User: The target is large ribosomal subunit protein bL9 from Brockia lithotrophica.

Target sequence: MKVVFLADVPGHGRKGEVKDVSDGFARNFLFPRKLAEPATEGVLRHLAHEKEKHAQGEARKRKTALERKKALESLTLRIPVRLGESGRLHGAVTSQMIAEFLRERGIDVEKRQILLENPIRHPGAYVVPVKLYAEITAELRIEVVPEGEGR

Starting binder: SSRRRFEIFQHALQIAISLQRQLIRARRAARRSGSEESRRRFRFILRVYLQALQRVLELAAAQ

Folding the sequences together gives this model.
């Protein structure tokens, strides 16, 4: 019989999956434990509606991420730093620091979304990938500039 | 003053050098992977680098 899984059942089906199973397995194991229900026309219609709702939600998230990508790629984030004698930073520009500067600009990005392979130790310009949603990545321009004392 | 002009030029050079290093890495990654994402990243960095290089050349010509 066709059933809809209500939970993951290892070796048999995943939550929301519609599968043919033996009548005995369905009636004696899945249904009593509320792990599946019969795939009636009403159940299948509800699942199709939920799938459409989910797809619309995914499309909306993707559209928002593309808008955020355009915004991030249109700006240059300037990070003032203090230099040591060698022209290196006394510390480093980290993903955490980048996230904090973005937040000050009204852009809410977590540090784990900022794909900085190595902390930045020299002044200059850098292009850092930022993960937004699914496969959508923005290229963020950063300028690490020495703090001026020209007062 | 000429000191300020020299400092502006030095800053533009630092920008171009840091981007050049990243461009070399991005080109290498695009050749290795062949993925659309890696090629897109390479082209993005190339555009930024060429703008920075043009700025250096403009400052050099103004001396």
């Amino acid at each position: 019989m066709k059933v809809v899984f209500l939970a993951d059942v290892p070796g048999h089906g995943r939550k929301g999956e519609v599968k043919d199973v033996s009548d005995g397995f369905a009636r004696n194991f899945l249904f009593p434990r509320k792990l599946a229900e019969p795939a009636t026309e009403g159940v299948l219609r509800h699942l199709a509606h939920e799938k459409e709702k989910h797809a619309q939600g995914e499309a909306r998230k993707r559209k928002t991420a593309l808008e955020r990508k355009k915004a991030l790629e249109s700006l240059t984030l300037r990070i003032p730093v203090r230099l040591g004698e060698s022209g290196r930073l006394h510390g480093a520009v980290t993903s955490q620091m980048i996230a904090e500067f973005l937040r000050e600009r009204g852009i809410d990005v977590e540090k784990r979304q900022i794909l900085l392979e190595n902390p930045i130790r020299h002044p200059g310009a850098y292009v850092v990938p930022v993960k937004l949603y699914a496969e959508i990545t923005a290229e963020l321009r950063i300028e690490v500039v020495p703090e001026g004392e020209g007062r | 003053s000429s000191r300020r002009r020299f400092e502006i030029f030095q800053h533009a050079l630092q920008i171009a050098i840091s981007l050049q290093r990243q461009l070399i890495r991005a080109r290498r990654a695009a050749r290795r992977s062949g993925s659309e994402e890696s090629r897109r990243r390479f082209r993005f960095i190339l555009r930024v680098y060429l703008q920075a290089l043009q700025r250096v050349l403009e400052l050099a010509a103004a001396q």

Model: All structures here are computer models, and every effect on binding is predicted from them rather than measured.

User: The first mutant is p.Ser18Met+p.Val48Gln. Binder Ser18 lies against target Gly124 and Tyr126 and hydrogen-bonds to the Ala125 backbone, while binder Val48 touches target Arg141. Is this a predicted improvement?

Model: No, it's a large predicted step backward, with no reliable placement on the target. Losing the serine's hydrogen bond or the valine's nonpolar contact could be responsible.

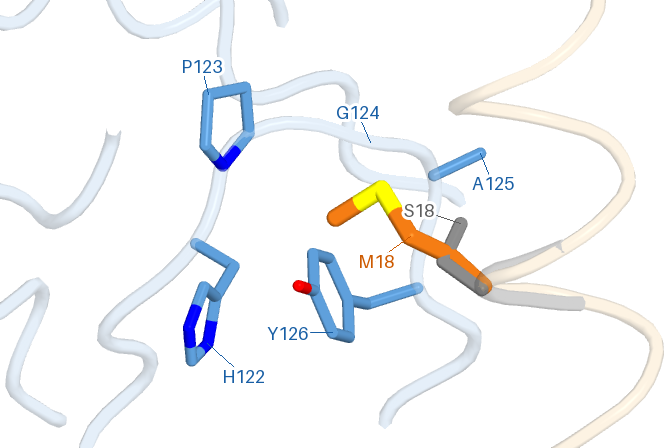
p.Ser18Met on the parent's pose near target Gly124, Ala125 and Tyr126, with the old side chain gray, the new one orange and target residues blue. The close-ups each come from a single predicted structure, whose polar contacts are dashed; the text goes by what most predictions agree on, which may be fewer bonds.

User: Binder Phe44 rests against target Glu73, Val127, Glu139 and Arg141. Does p.Phe44Pro disrupt the modelled association?

Model: Yes, severely, and no convincing pose emerges. Proline removes a broad contact surface and probably distorts the binder's second helix.

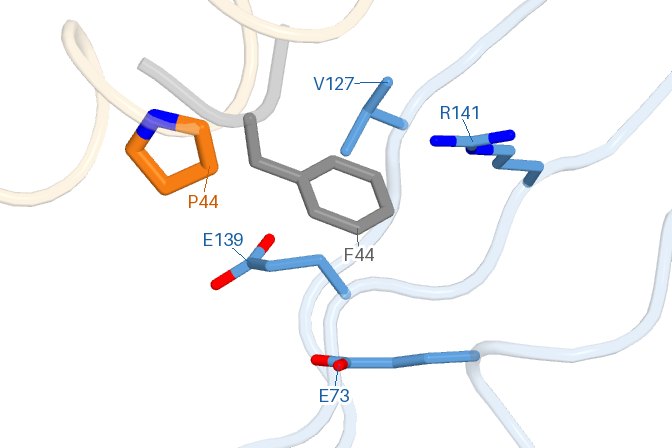
p.Phe44Pro beside target Glu73, Val127, Glu139 and Arg141.

User: Binder Gln14 touches target Pro123, and binder Ile15 touches Gly124 and Ala125. Is p.Gln14Leu+p.Ile15Ser expected to hurt or help binding?

Model: It's expected to help, and this becomes the parent sequence. Leu14 only grazes target Gly124, while Ser15 keeps the isoleucine's contacts and hydrogen-bonds to the Ala125 backbone. Binder Val48 also reaches target Val127. A small polar residue may suit this exposed strand backbone, but neither edit can be credited separately.

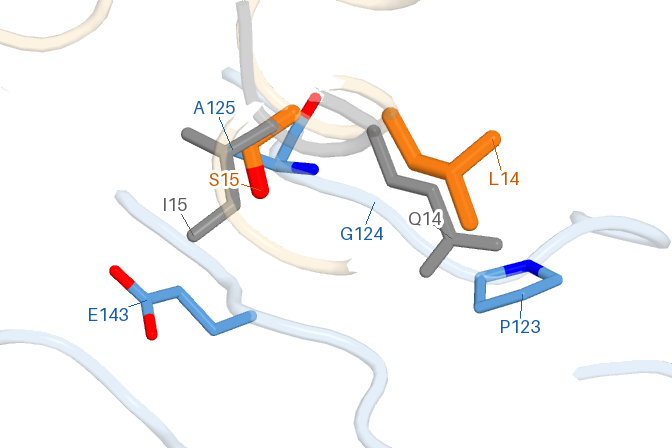
p.Gln14Leu+p.Ile15Ser beside target Pro123, Gly124 and Ala125.

User: Binder Arg41 hydrogen-bonds to the target's Val127 backbone, touches Pro129 and forms a salt bridge with Glu139. Does p.Arg41Glu improve on the parent sequence?

Model: No, predicted binding is far worse. The binder adopts a different pose, where Glu41 touches only target Val127. Glutamate cannot donate that hydrogen bond and probably repels Glu139.

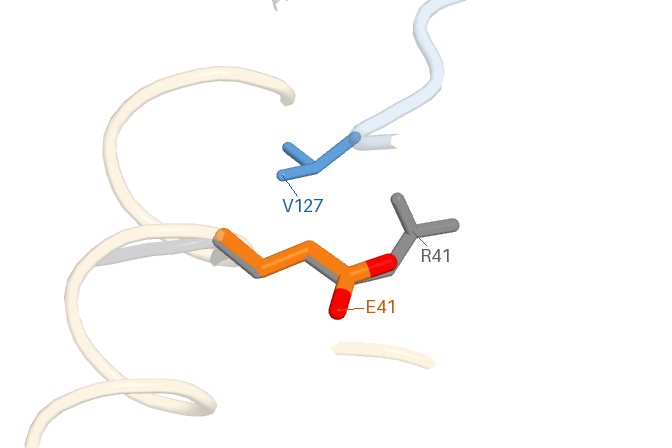
p.Arg41Glu near target Val127, with the parent laid onto the new pose.

User: Binder Leu14 just brushes target Gly124. Is p.Leu14Pro predicted to disrupt association?

Model: Yes, badly. The pose shifts, Pro14 meets target His122, and binder Ser18 and Gln22 lose their hydrogen bonds to Ala125. Proline lacks the backbone NH a helix needs, so it likely bends the first helix.

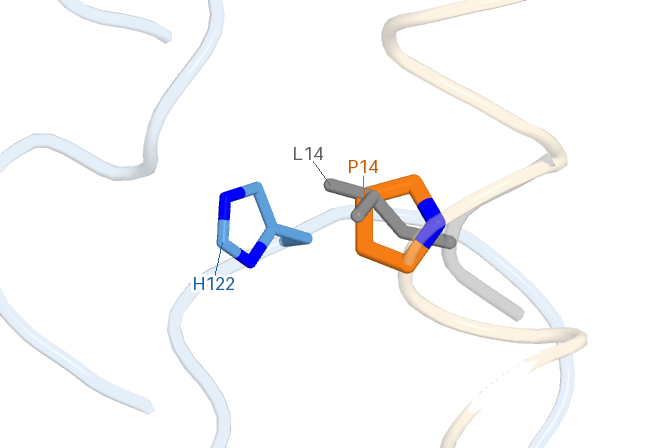
p.Leu14Pro near target His122, with the parent laid onto the new pose.

User: Binder Ile45 sits against target Val127. Does p.Ile45Trp hurt or help in the model?

Model: It hurts greatly, leaving no dependable pose. Tryptophan is probably too bulky for the space isoleucine fills.

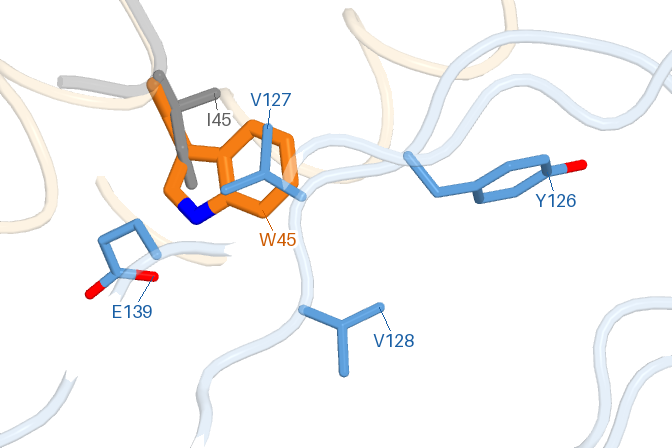
p.Ile45Trp on the parent's pose near target Tyr126, Val127 and Val128.

User: In the parent sequence, Phe44 contacts target Glu73, Val127 and Glu139. Is p.Phe44Lys an improvement?

Model: No, it's a predicted step backward. Lys44 retains only the Glu139 contact. Despite the acidic neighbours, the ring's broad surface seems more useful than a positive charge.

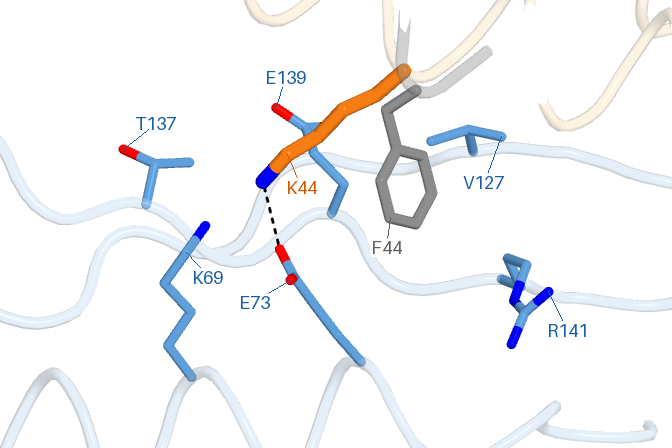
p.Phe44Lys beside target Glu73, Val127 and Glu139.

User: Binder Val48 touches target Val127 and Arg141. Does p.Val48Asn disrupt association?

Model: Yes, modelled association weakens. Asn48 keeps Arg141 but loses Val127, suggesting that a polar amide suits this nonpolar spot less well.

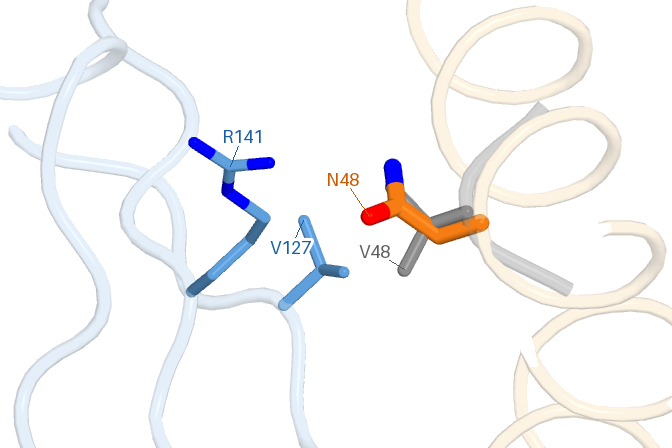
p.Val48Asn beside target Val127 and Arg141.

User: Binder Leu14 skims target Gly124, and binder Ile45 meets Val127. Would p.Leu14Lys+p.Ile45Leu hurt or help?

Model: It's predicted to hurt a great deal, and the binder finds no trustworthy position. Leucine's different branching might fit poorly against Val127, but Lys14 could equally be responsible.

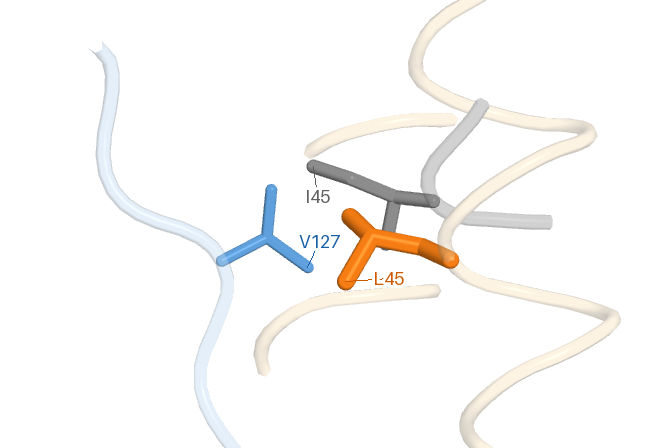
p.Ile45Leu beside target Val127.

User: Binder Glu7 makes slight contact with target Arg151. Is p.Glu7Lys a predicted improvement?

Model: No, it's on par, so the parent sequence stays. Lys7 grazes target Glu149 instead. Either charge finds an opposite one nearby, and such glancing contacts probably contribute little.

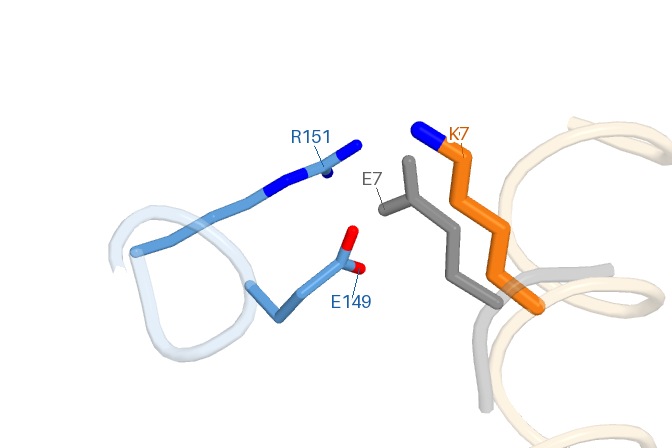
p.Glu7Lys near target Glu149 and Arg151.

User: Does p.Ile45Asp, replacing the binder's isoleucine against target Val127, disrupt association?

Model: Yes, the predicted disruption is severe, with no credible pose. Burying a carboxylate against valine would cost hydration and sacrifice hydrophobic contact.

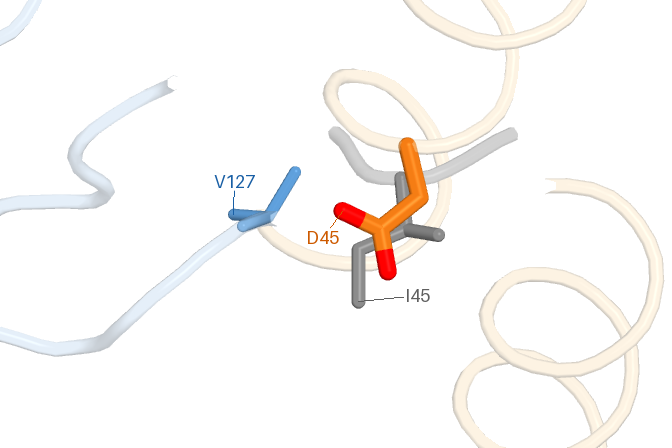
p.Ile45Asp beside target Val127.

User: p.Leu14Tyr+p.Ile45Phe replaces the binder residues that brush target Gly124 and rest on Val127, respectively. Does it hurt or help?

Model: It hurts predicted binding heavily, and placement is unreliable. Crowding at position 45 would agree with the tryptophan result, though Tyr14 may contribute.

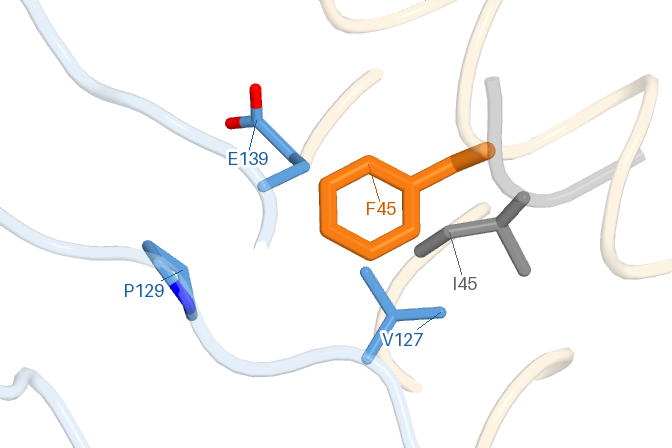
p.Ile45Phe near target Val127, Pro129 and Glu139.

User: Binder Ser15 hydrogen-bonds to target Ala125, and binder Arg41 engages Val127, Pro129 and Glu139. Is p.Ser15Ala+p.Arg41Tyr an improvement?

Model: No, it's a major predicted setback without a settled pose. Alanine lacks the hydroxyl and tyrosine cannot form the salt bridge, so either loss could matter.

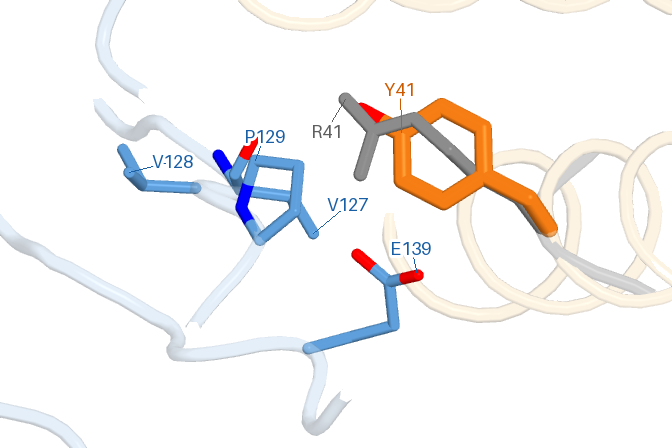
p.Arg41Tyr on the parent's pose near target Val127, Pro129 and Glu139.

User: Binder Ser18 hydrogen-bonds to the target's Ala125 backbone. Does p.Ser18Pro disrupt the computed association?

Model: Yes, sharply. Pro18 rests on target Tyr126, and the Ala125 hydrogen bonds from binder positions 18 and 22 disappear. New contacts, including a backbone hydrogen bond between binder Ser15 and Ala125, don't compensate. Proline offers no donor and likely strains the helix.

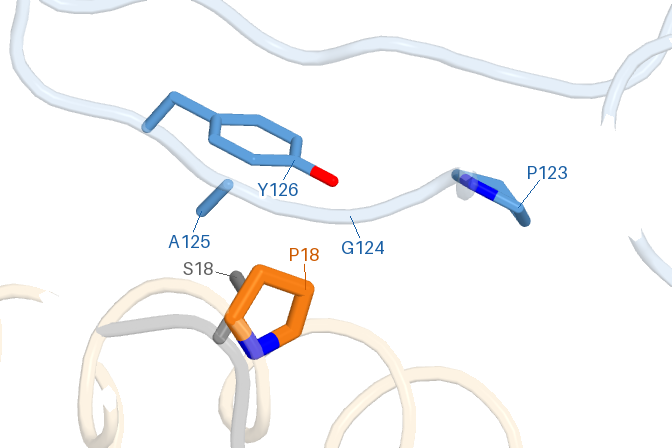
p.Ser18Pro beside target Pro123, Gly124, Ala125 and Tyr126.

User: Binder His11 touches target Gly124 and Val145. Is p.His11Phe expected to hurt or help?

Model: It's expected to help, and the mutant becomes the parent sequence. Phe11 keeps those contacts and adds target Glu143, Val144 and Pro146. The larger, less polar ring probably covers this mostly hydrophobic patch better.

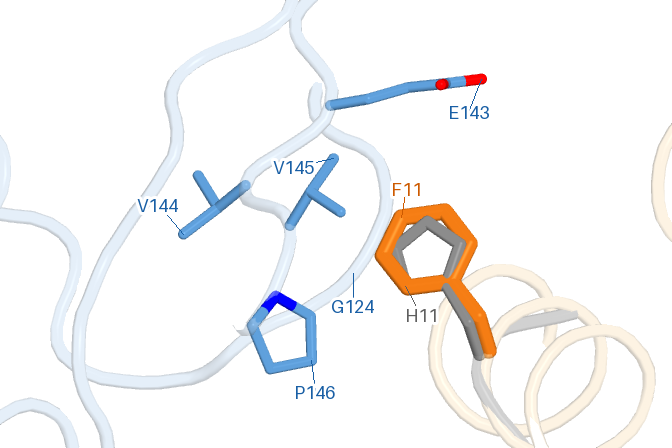
p.His11Phe beside target Gly124, Glu143, Val144, Val145 and Pro146.

User: Binder Ser18 bonds to target Ala125, while binder Arg40 has no consistent target contact. Is p.Ser18Asn+p.Arg40His an improvement?

Model: No, predicted binding is on par, and the parent sequence stays. Asn18 hydrogen-bonds to target Tyr126 and the Pro123 backbone, and His40 to target Lys69 and Glu73. Binder Gln51 gains a bond to target Arg141, but binder Gln22 loses Ala125 and Tyr126, and Phe11 loses Val144. Gains and losses may cancel.

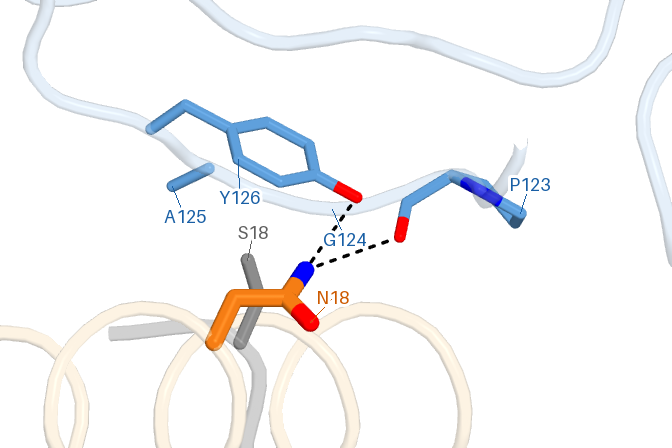
p.Ser18Asn from the double mutant, beside target Pro123, Ala125 and Tyr126.

User: Does p.Ser18Asn alone, replacing that same partner of target Ala125, disrupt association?

Model: No, modelled association is essentially unaffected, and the edit isn't kept. Asn18 again bonds to target Pro123 and Tyr126, while binder Gln22 loses its Ala125 bond and binder Arg41 its Val127 bond. Asparagine seems to trade one network for another, and His40 apparently added little.

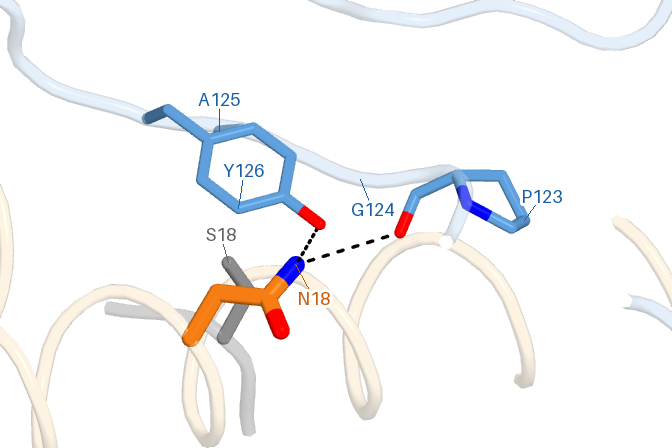
p.Ser18Asn beside target Pro123, Gly124, Ala125 and Tyr126.

User: Binder Gln22 hydrogen-bonds to the backbone of target Ala125 and Val127 and touches Tyr126. Does p.Gln22Phe hurt or help?

Model: It's predicted to hurt substantially. Phe22 contacts Tyr126 and Val127 but cannot make those bonds. Binder Glu37 and Arg41 also lose hydrogen bonds to target Thr137 and Val127, despite a new salt bridge from binder Arg25 to target Glu117. Glutamine's amide, both donor and acceptor, probably suits the strand's edge.

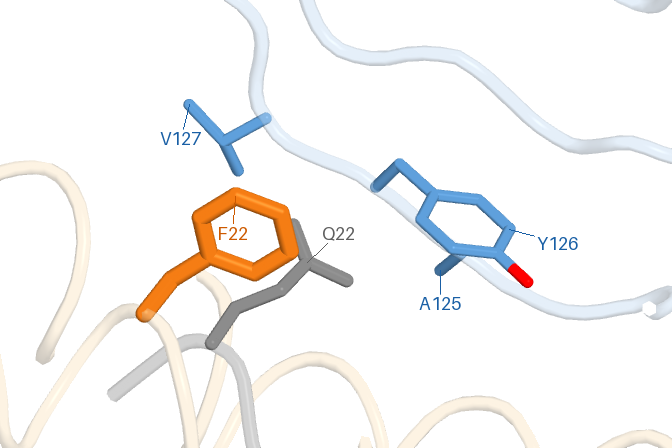
p.Gln22Phe beside target Ala125, Tyr126 and Val127.

User: Binder Leu14 lightly touches target Pro123 and Gly124, and binder Gln22 bonds to Ala125 and Val127. Is p.Leu14Thr+p.Gln22Arg an improvement?

Model: No, predicted binding is much poorer, with no clear pose. Arginine's side chain donates hydrogen bonds but cannot accept them as glutamine does. That may explain it, although Thr14 could share the blame.

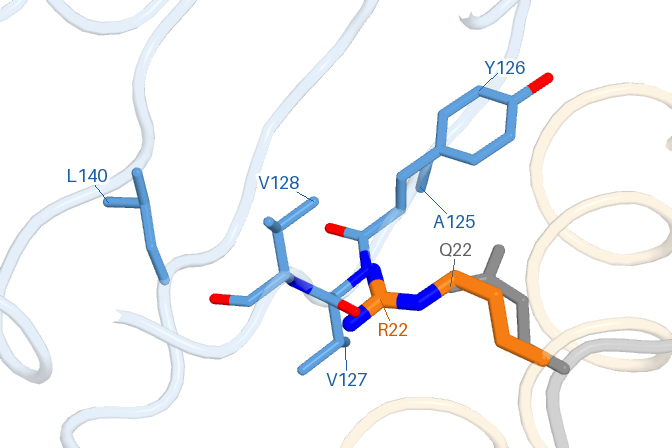
p.Gln22Arg on the parent's pose near target Ala125, Tyr126 and Val127.

User: Which design is best overall, and what does this target want?

Model: The best carries p.His11Phe+p.Gln14Leu+p.Ile15Ser. It has a confidently modelled interface and is predicted to bind better than the start.

Final binder: SSRRRFEIFQFALLSAISLQRQLIRARRAARRSGSEESRRRFRFILRVYLQALQRVLELAAAQ

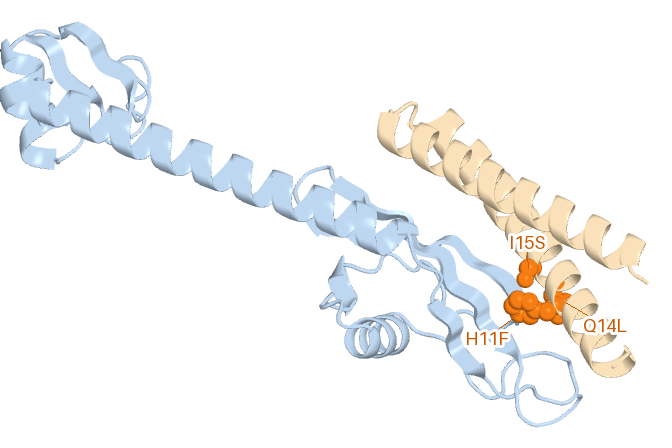
The final complex, with the target pale blue, the binder pale orange and the changed side chains as orange spheres.

The predictions favor hydrogen bonds to the target's strand around Ala125 and Val127, flanked by nonpolar contacts. On the binder's first helix, that means Phe11 over the Val145 patch, glutamine at 22 and small polar residues at 15 and 18. Asparagine is tolerated at 18, and Ser15 shows a benefit only together with Leu14.

On the second helix, they favor Arg41 pairing with target Glu139, an aromatic ring at 44, and compact, branched Ile45 and Val48 against target Val127. Binder positions 7 and 40 appear more forgiving.

The predictions argue against proline in either helix, a negative charge at 41, bulk or charge at 45, lysine at 44, a polar amide at 48, and exchanging Gln22's backbone hydrogen bonds for hydrophobic contact.